Engineer: The target is a DinI-like family protein from Erwinia: MRVDITLDRKHNLSKEALDDLRAELHRRVLTVFPATKVILRSAAVPAIEMAGFNLASDRETLNQILQEVLKLDPEADYGA

The starting antibody Fv is: VH: QITLKESGPTLVKPTQTLTLTCTVSGFSLTDDGVHWIRQPPGKALEWLGVIFGGGPKNYNAAFMSRLTITKDNSKNQVVLTMNNMDPVDTATYYCARLDWKPPIIDYWGQGTLVTVSS VL: DIQMTQSPSSLSASVGDRVTITCKASQDIHKFLAWYQQKPGKAPKLLIYDATNLHTGVPDRFSGSGYGTDFTFTISSLQPEDIATYFCQQESILPYTFGQGTKLEIK

A model of the two together, with the target as the first chain:
Amino acid sequence: MRVDITLDRKHNLSKEALDDLRAELHRRVLTVFPATKVILRSAAVPAIEMAGFNLASDRETLNQILQEVLKLDPEADYGA
Amino acid sequence: QITLKESGPTLVKPTQTLTLTCTVSGFSLTDDGVHWIRQPPGKALEWLGVIFGGGPKNYNAAFMSRLTITKDNSKNQVVLTMNNMDPVDTATYYCARLDWKPPIIDYWGQGTLVTVSS
Amino acid sequence: DIQMTQSPSSLSASVGDRVTITCKASQDIHKFLAWYQQKPGKAPKLLIYDATNLHTGVPDRFSGSGYGTDFTFTISSLQPEDIATYFCQQESILPYTFGQGTKLEIK
């Protein structure tokens, strides 16, 4: 299982802030899905990609984690 | 007020199956998770497993072959089942709430001592 | 599994003393450490999470510090009601693991 998150570079996070966010996200996701690779980066085009999450309930749980940690708009359209 | 309370037998014979029920109040099992943790007399706490609000479960690998955690959201109950009990499993068993901001163990039940002996 | 090594195993102090307990993780757990108080015959009570944050209703004489592998728990001025065993717990990765505890007594 893999989660790949690209944050919009416009947020202008310091390296320290991005590292802290990555550590928190890693903790939150692996507490529920221990065998998951979590990638967080900053770039011009924001995206969220989930691979290997076959159950809709698992994807919904993961989206709730991402929303809470990343403060994402729950009604925004994110790529699968 | 958030509360958790463990109930079930206090004496179990070797090879028998232990079943403990955690009854919760002040939060919803559809939103928050519940951990099971035990403390052998005079020893450190041991984490057994967790059931999350959404339904996923995780077990400590050391107990995984004989441990089952289930829940009934409408009854506010979480059930621990542990097969093939042995005297080394004598401990106080706790259930505790998983808080999601951050994912920590914040409220514990009073615990129930389970003695495994012939 | 992440081993948590806690010291000292026991300690005796007077009311008003500053008390310090340490906890070391066998690998980097960032800030993801909790401290608990457990009185005899009672369940653990969460005092501190994420190394430094006081849980709701916890007096400010309790504090925590550290990052990575080395963590410190401090009671700034010991009170009679603080007699208990104190545990650290890593909250970074499952299975959660706990320190053996520090038994705190009043002289």
């Amino acid at each position: 299982m893999r989660v790949d998150i690209t944050l919009d570079r416009k947020h202008n996070l310091s390296k320290e802030a991005l590292d802290d966010l990555r550590a928190e996200l890693h903790r939150r996701v692996l507490t529920v899905f221990p065998a998951t690779k979590v990638i967080l980066r900053s770039a011009a085009v924001p995206a969220i990609e989930m691979a290997g999450f076959n159950l809709a309930s698992d994807r919904e749980t993961l989206n709730q984690i991402l929303q809470e940690v990343l403060k994402l708009d729950p009604e925004a359209d994110y790529g699968a | 007020q958030i509360t958790l309370k463990e109930s079930g037998p206090t004496l179990v014979k070797p090879t028998q199956t232990l079943t403990l029920t955690c009854t919760v109040s002040g939060f919803s099992l559809t939103d928050d998770g519940v951990h099971w943790i035990r403390q052998p007399p005079g020893k450190a706490l041991e984490w057994l497993g967790v059931i999350f609000g959404g339904g996923p479960k995780n077990y400590n690998a050391a107990f995984m072959s004989r441990l089952t955690i289930t829940k009934d959201n409408s009854k506010n109950q979480v059930v621990l089942t542990m097969n093939n009990m042995d005297p080394v499993d004598t401990a106080t068993y706790y259930c505790a709430r998983l808080d999601w901001k951050p994912p920590i163990i914040d409220y514990w039940g009073q615990g129930t001592l389970v003695t495994v002996s012939s | 599994d992440i081993q948590m090594t806690q010291s000292p195993s026991s300690l005796s102090a007077s009311v008003g003393d500053r008390v310090t307990i340490t906890c070391k993780a066998s690998q980097d757990i960032h800030k993801f450490l909790a401290w608990y108080q457990q009185k005899p015959g009672k369940a653990p009570k969460l005092l501190i999470y994420d190394a430094t944050n006081l849980h709701t209703g916890v007096p400010d004489r309790f504090s925590g510090s550290g990052y990575g592998t080395d963590f410190t728990f401090t009671i700034s001025s010991l009170q009679p009601e603080d007699i208990a065993t104190y545990f650290c717990q890593q909250e970074s990765i499952l299975p959660y693991t706990f320190g053996q505890g520090t038994k705190l007594e009043i002289k």

How does it sit?

Analyst: All structures and binding effects here come from computation, not measurement. Binder residues carry H: or L: for the heavy or light chain, target residues have no prefix, and numbering is sequential along each chain.

The Fv lies along a target helix. L:H30 touches A23, L:F32 covers A23, E24 and R27, and L:L94 meets T31. L:D50 and L:E91 form salt bridges with R27, though L:D50 is also near the like-charged E24. CDR-H2 contacts T31, V32 and P34, where the helix runs into a loop. In CDR-H3, H:P103 rests on R27 and R28, while H:W100 touches V32 and I65 and makes a backbone hydrogen bond to R28.

Engineer: L:S92 in CDR-L3 only grazes R27. What does L:S92E do?

Analyst: It gives a poorer predicted binder, so the starting design remains the template. The glutamate has no reliable placement, and the contacts don't explain the loss.

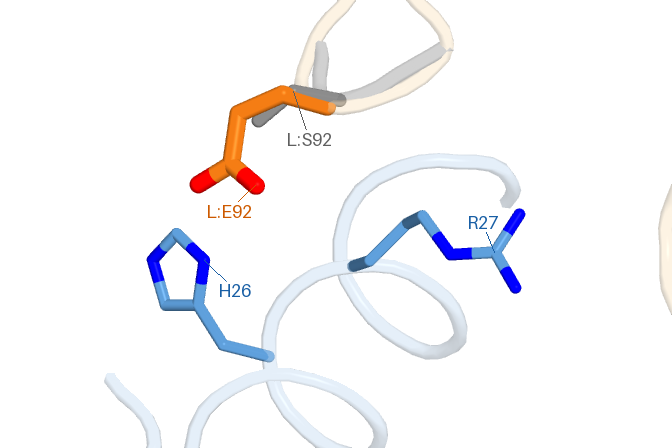
L:S92E near target H26 and R27, with the old side chain gray, the new one orange and target residues blue. The close-ups each come from a single predicted structure, whose polar contacts are dashed; the text goes by what most predictions agree on, which may be fewer bonds.

Engineer: H:P56 in CDR-H2 rests against V32. How about H:P56I?

Analyst: That variant is a better predicted binder and becomes the template. Isoleucine keeps V32 and also reaches F33, probably burying more of this hydrophobic patch.

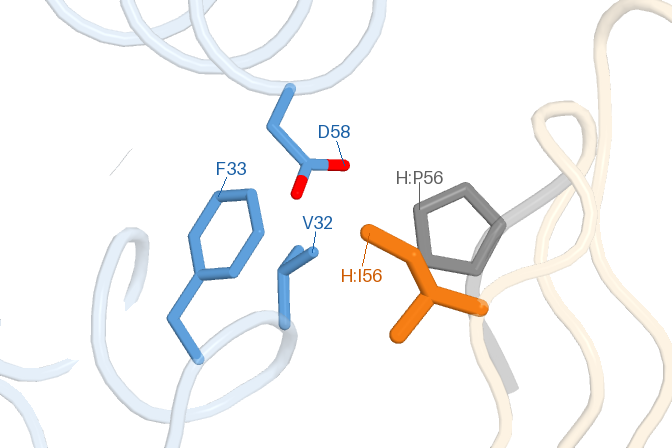
H:P56I with target V32, F33 and D58.

Engineer: L:E91 in CDR-L3 pairs with R27. What happens with L:E91R?

Analyst: The result is a far poorer predicted binder. Where the arginine settles is uncertain, but the mutation removes a salt bridge and likely sets one positive charge against another.

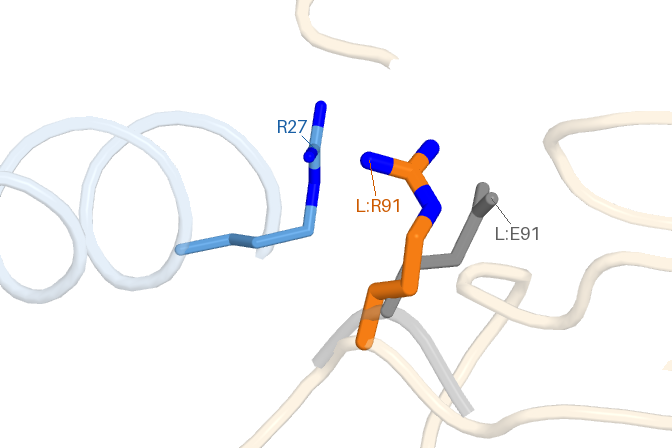
L:E91R with target R27.

Engineer: And L:F32L, replacing the CDR-L1 ring that lies over A23, E24 and R27?

Analyst: It is a much poorer predicted binder than the template. Leucine's contacts are unresolved. Although hydrophobic, it may lack the broad, flat face needed to cover that stretch of helix.

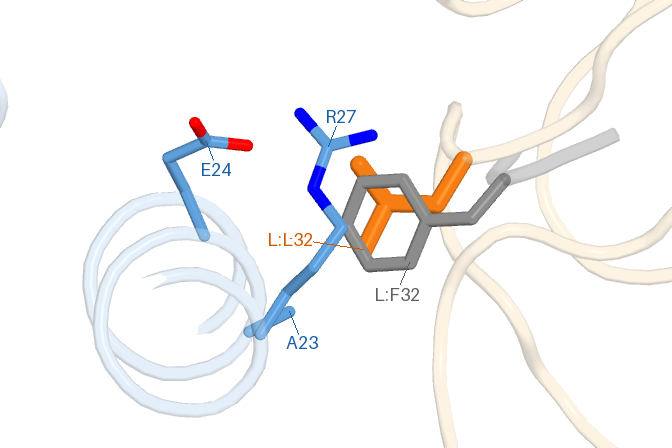
L:F32L with target A23, E24 and R27.

Engineer: H:N58 in CDR-H2 hydrogen-bonds to the backbone of T31 and V32 and touches P34. How does H:N58R fare?

Analyst: This one is a poorer predicted binder, with no dependable pose for arginine. Asparagine's short amide probably matches the distance to that backbone, whereas arginine carries its hydrogen-bond donors much farther out.

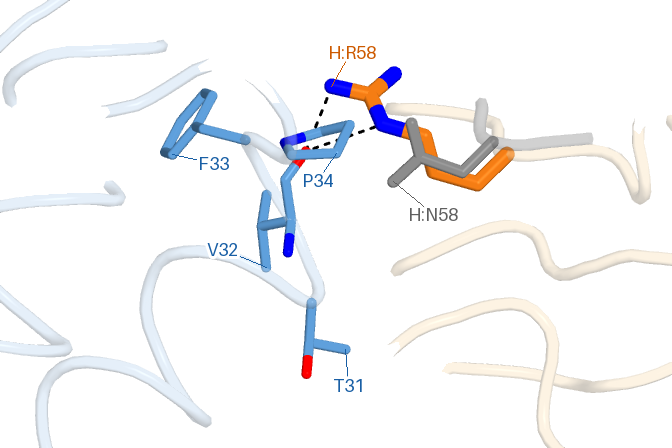
H:N58R with target T31, V32, F33 and P34.

Engineer: Back at the ring on A23, E24 and R27, what about L:F32T?

Analyst: Threonine makes it a far poorer predicted binder. Its placement is unclear, but a small, branched, polar side chain seems unlikely to span the same surface.

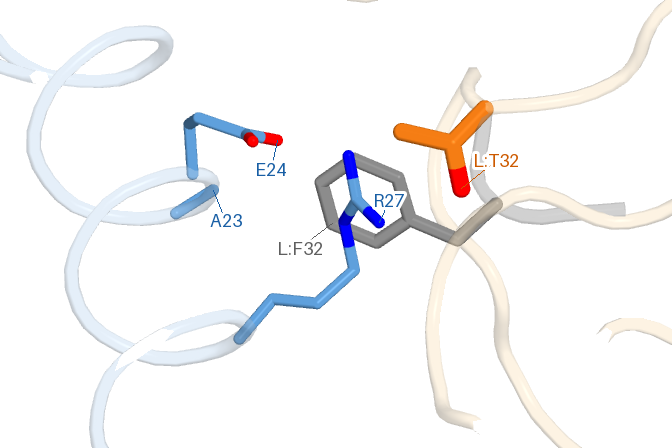
L:F32T with target A23, E24 and R27.

Engineer: H:P102 in CDR-H3 just brushes R27. What comes of H:P102D?

Analyst: A much poorer predicted binder. Aspartate can't be placed with confidence, and so light an original contact doesn't explain the drop. Proline restricts the backbone, so it may hold the loop in shape.

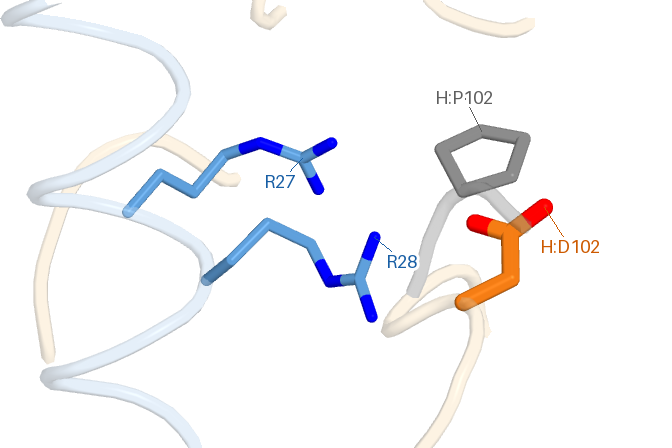
H:P102D with target R27 and R28.

Engineer: L:D50 in CDR-L2 has a salt bridge to R27. What does the mutation L:D50R give?

Analyst: The variant is a far poorer predicted binder. Arginine might in principle pair with E24, but no trustworthy pose shows that. Repulsion from R27 or the added bulk could be responsible.

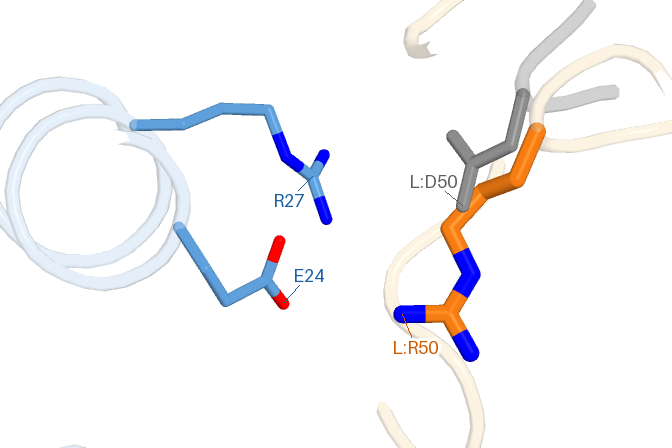
L:D50R with target E24 and R27.

Engineer: L:E91D shortens the other acid paired with R27. How does it compare?

Analyst: It is a better predicted binder, and the template now carries both H:P56I and L:E91D. Aspartate keeps the salt bridge, so the contacts alone don't explain the gain. Perhaps the shorter chain fits more easily or loses less freedom on pairing.

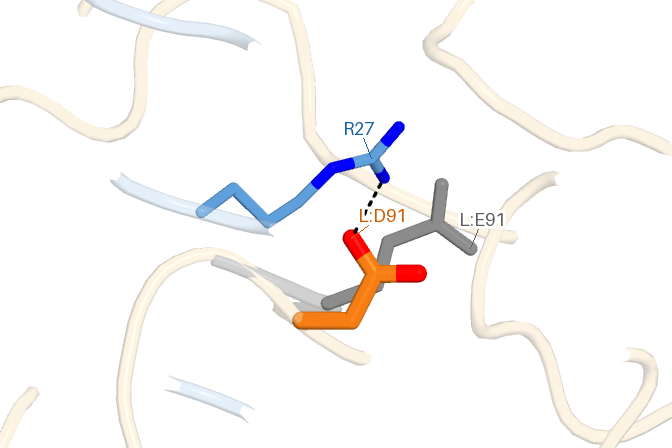
L:E91D with target R27.

Engineer: H:N58M changes the amide that bonds to the T31 and V32 backbone beside P34. What follows?

Analyst: A far poorer predicted binder, with methionine's position unsettled. Like arginine, it is longer than asparagine, and its side chain also cannot donate hydrogen bonds, so those links to the target backbone are probably lost.

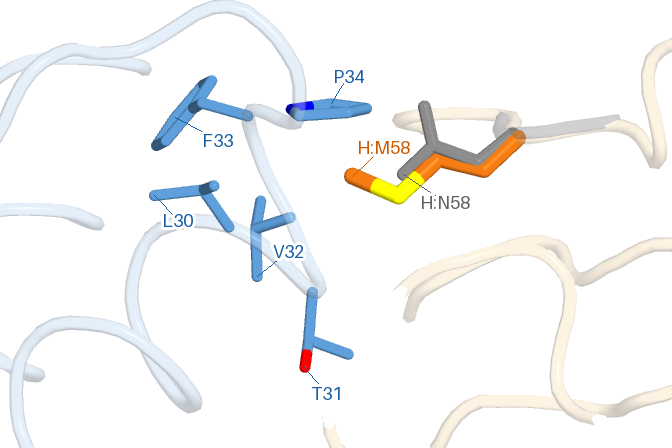
H:N58M laid onto the template's pose, with target L30, T31, V32, F33 and P34.

Engineer: And H:P102Q, at the proline that skims R27?

Analyst: That is a much poorer predicted binder. Glutamine has no clear pose. Since a neutral replacement suffers as an acidic one does, losing proline's shape looks more important than charge.

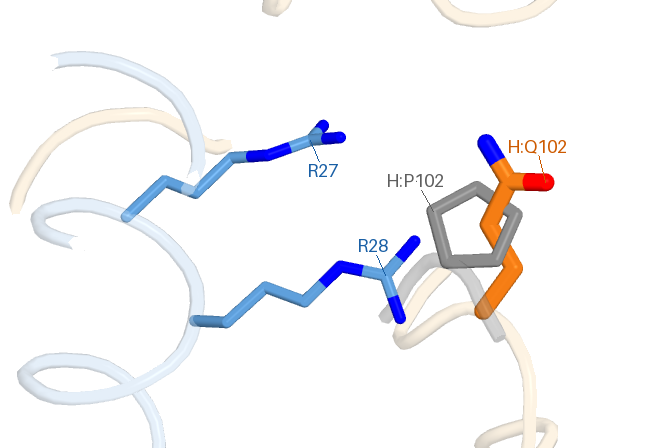
H:P102Q laid onto the template's pose, with target R27 and R28.

Engineer: What if L:F32D replaces the phenylalanine against A23, E24 and R27?

Analyst: Then the variant is a far poorer predicted binder, and the new contacts are uncertain. E24 might repel aspartate, but the loss of the ring, shared with the leucine and threonine variants, is the simpler inference.

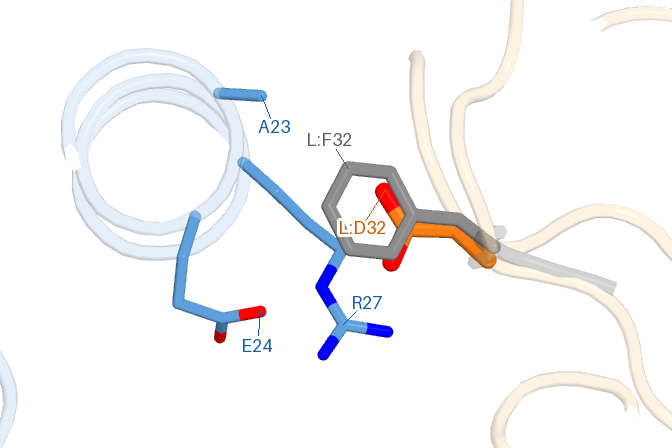
L:F32D laid onto the template's pose, with target A23, E24 and R27.

Engineer: H:P103 in CDR-H3 sits on R27 and R28. What does H:P103F do?

Analyst: The mutation makes a far better predicted binder and joins the template. Phenylalanine keeps both contacts and extends over T31 and V32. H:F103 and H:P102 each gain a backbone hydrogen bond to R27, and H:W100 reaches Q64, although L:D50 loses its salt bridge. The wider packing and an apparently resettled loop likely outweigh that loss.

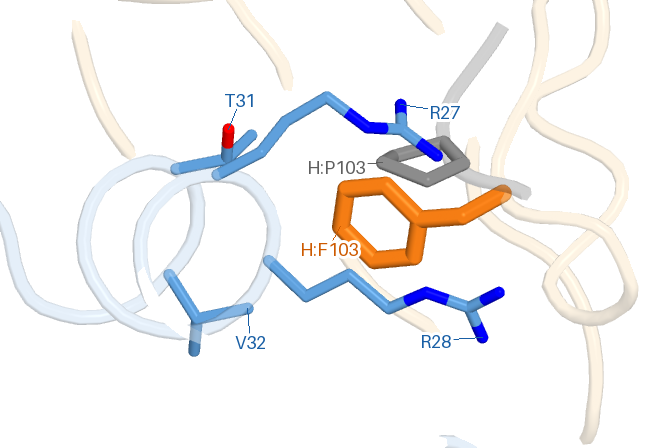
H:P103F with target R27, R28, T31 and V32.

Engineer: With that ring across R27, R28, T31 and V32, how about H:F103E?

Analyst: Glutamate yields a much poorer predicted binder and has no reliable placement. Despite the neighboring target arginines, this spot seems to reward nonpolar packing over an opposite charge.

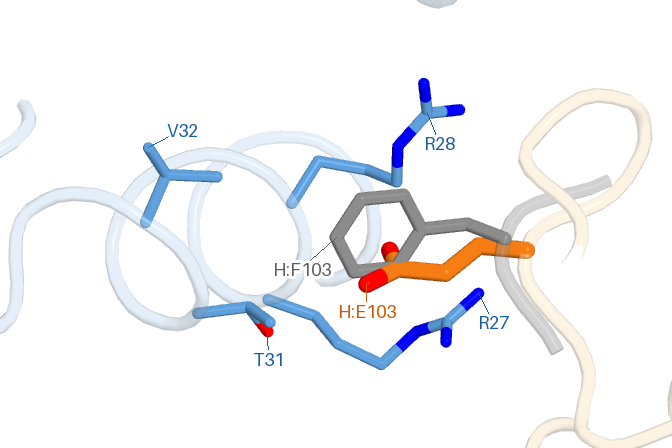
H:F103E with target R27, R28, T31 and V32.

Engineer: H:F52 in CDR-H2 leans on T31 and V32. What about H:F52I?

Analyst: It is a poorer predicted binder, so the template stands. Isoleucine keeps V32 but loses T31. L:Y96 gains a hydrogen bond to T31, apparently too little to replace the ring's coverage.

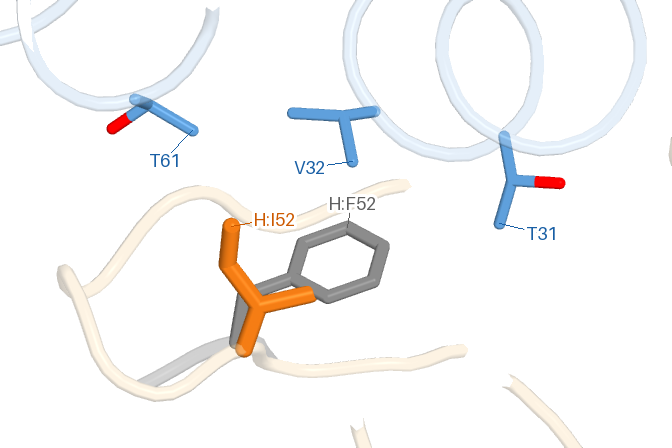
H:F52I with target T31, V32 and T61.

Engineer: Which design comes out best overall?

Analyst: The one combining H:P56I, L:E91D and H:P103F is a far better predicted binder than the start, with a confidently modelled interface. Its sequence is: VH: QITLKESGPTLVKPTQTLTLTCTVSGFSLTDDGVHWIRQPPGKALEWLGVIFGGGIKNYNAAFMSRLTITKDNSKNQVVLTMNNMDPVDTATYYCARLDWKPFIIDYWGQGTLVTVSS VL: DIQMTQSPSSLSASVGDRVTITCKASQDIHKFLAWYQQKPGKAPKLLIYDATNLHTGVPDRFSGSGYGTDFTFTISSLQPEDIATYFCQQDSILPYTFGQGTKLEIK

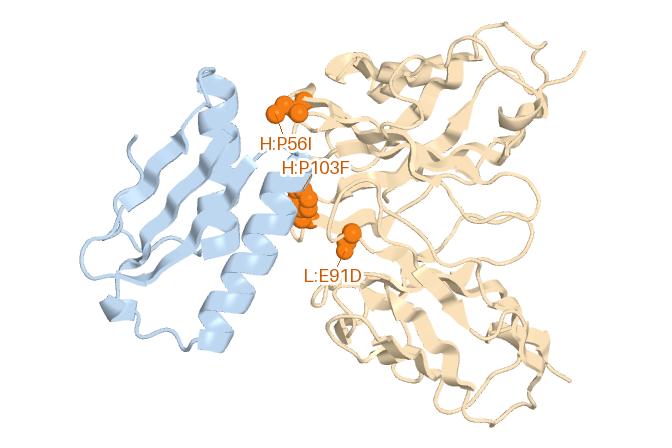
The final complex, with the target pale blue, the binder pale orange and side chains that differ from the start as orange spheres.

Engineer: So what does this target want from a binder?

Analyst: The predictions favor aromatic faces along the helix at L:F32, H:F103 and H:F52, plus a branched hydrophobic side chain, H:I56, against V32 and F33. They prefer a short acid, L:D91, facing R27, a short amide, H:N58, at the backbone of T31 and V32, and proline at H:P102. In the final model, H:W100 also covers V32, T61, Q64 and I65 and hydrogen-bonds to E68, though no variant tests it.

The predictions disfavor shrinking those rings, replacing that amide or proline, and turning the acids near R27 into arginines. Simply adding acids near R27 is disfavored too, as L:S92E, H:P102D, L:F32D and H:F103E all give poorer predicted binders.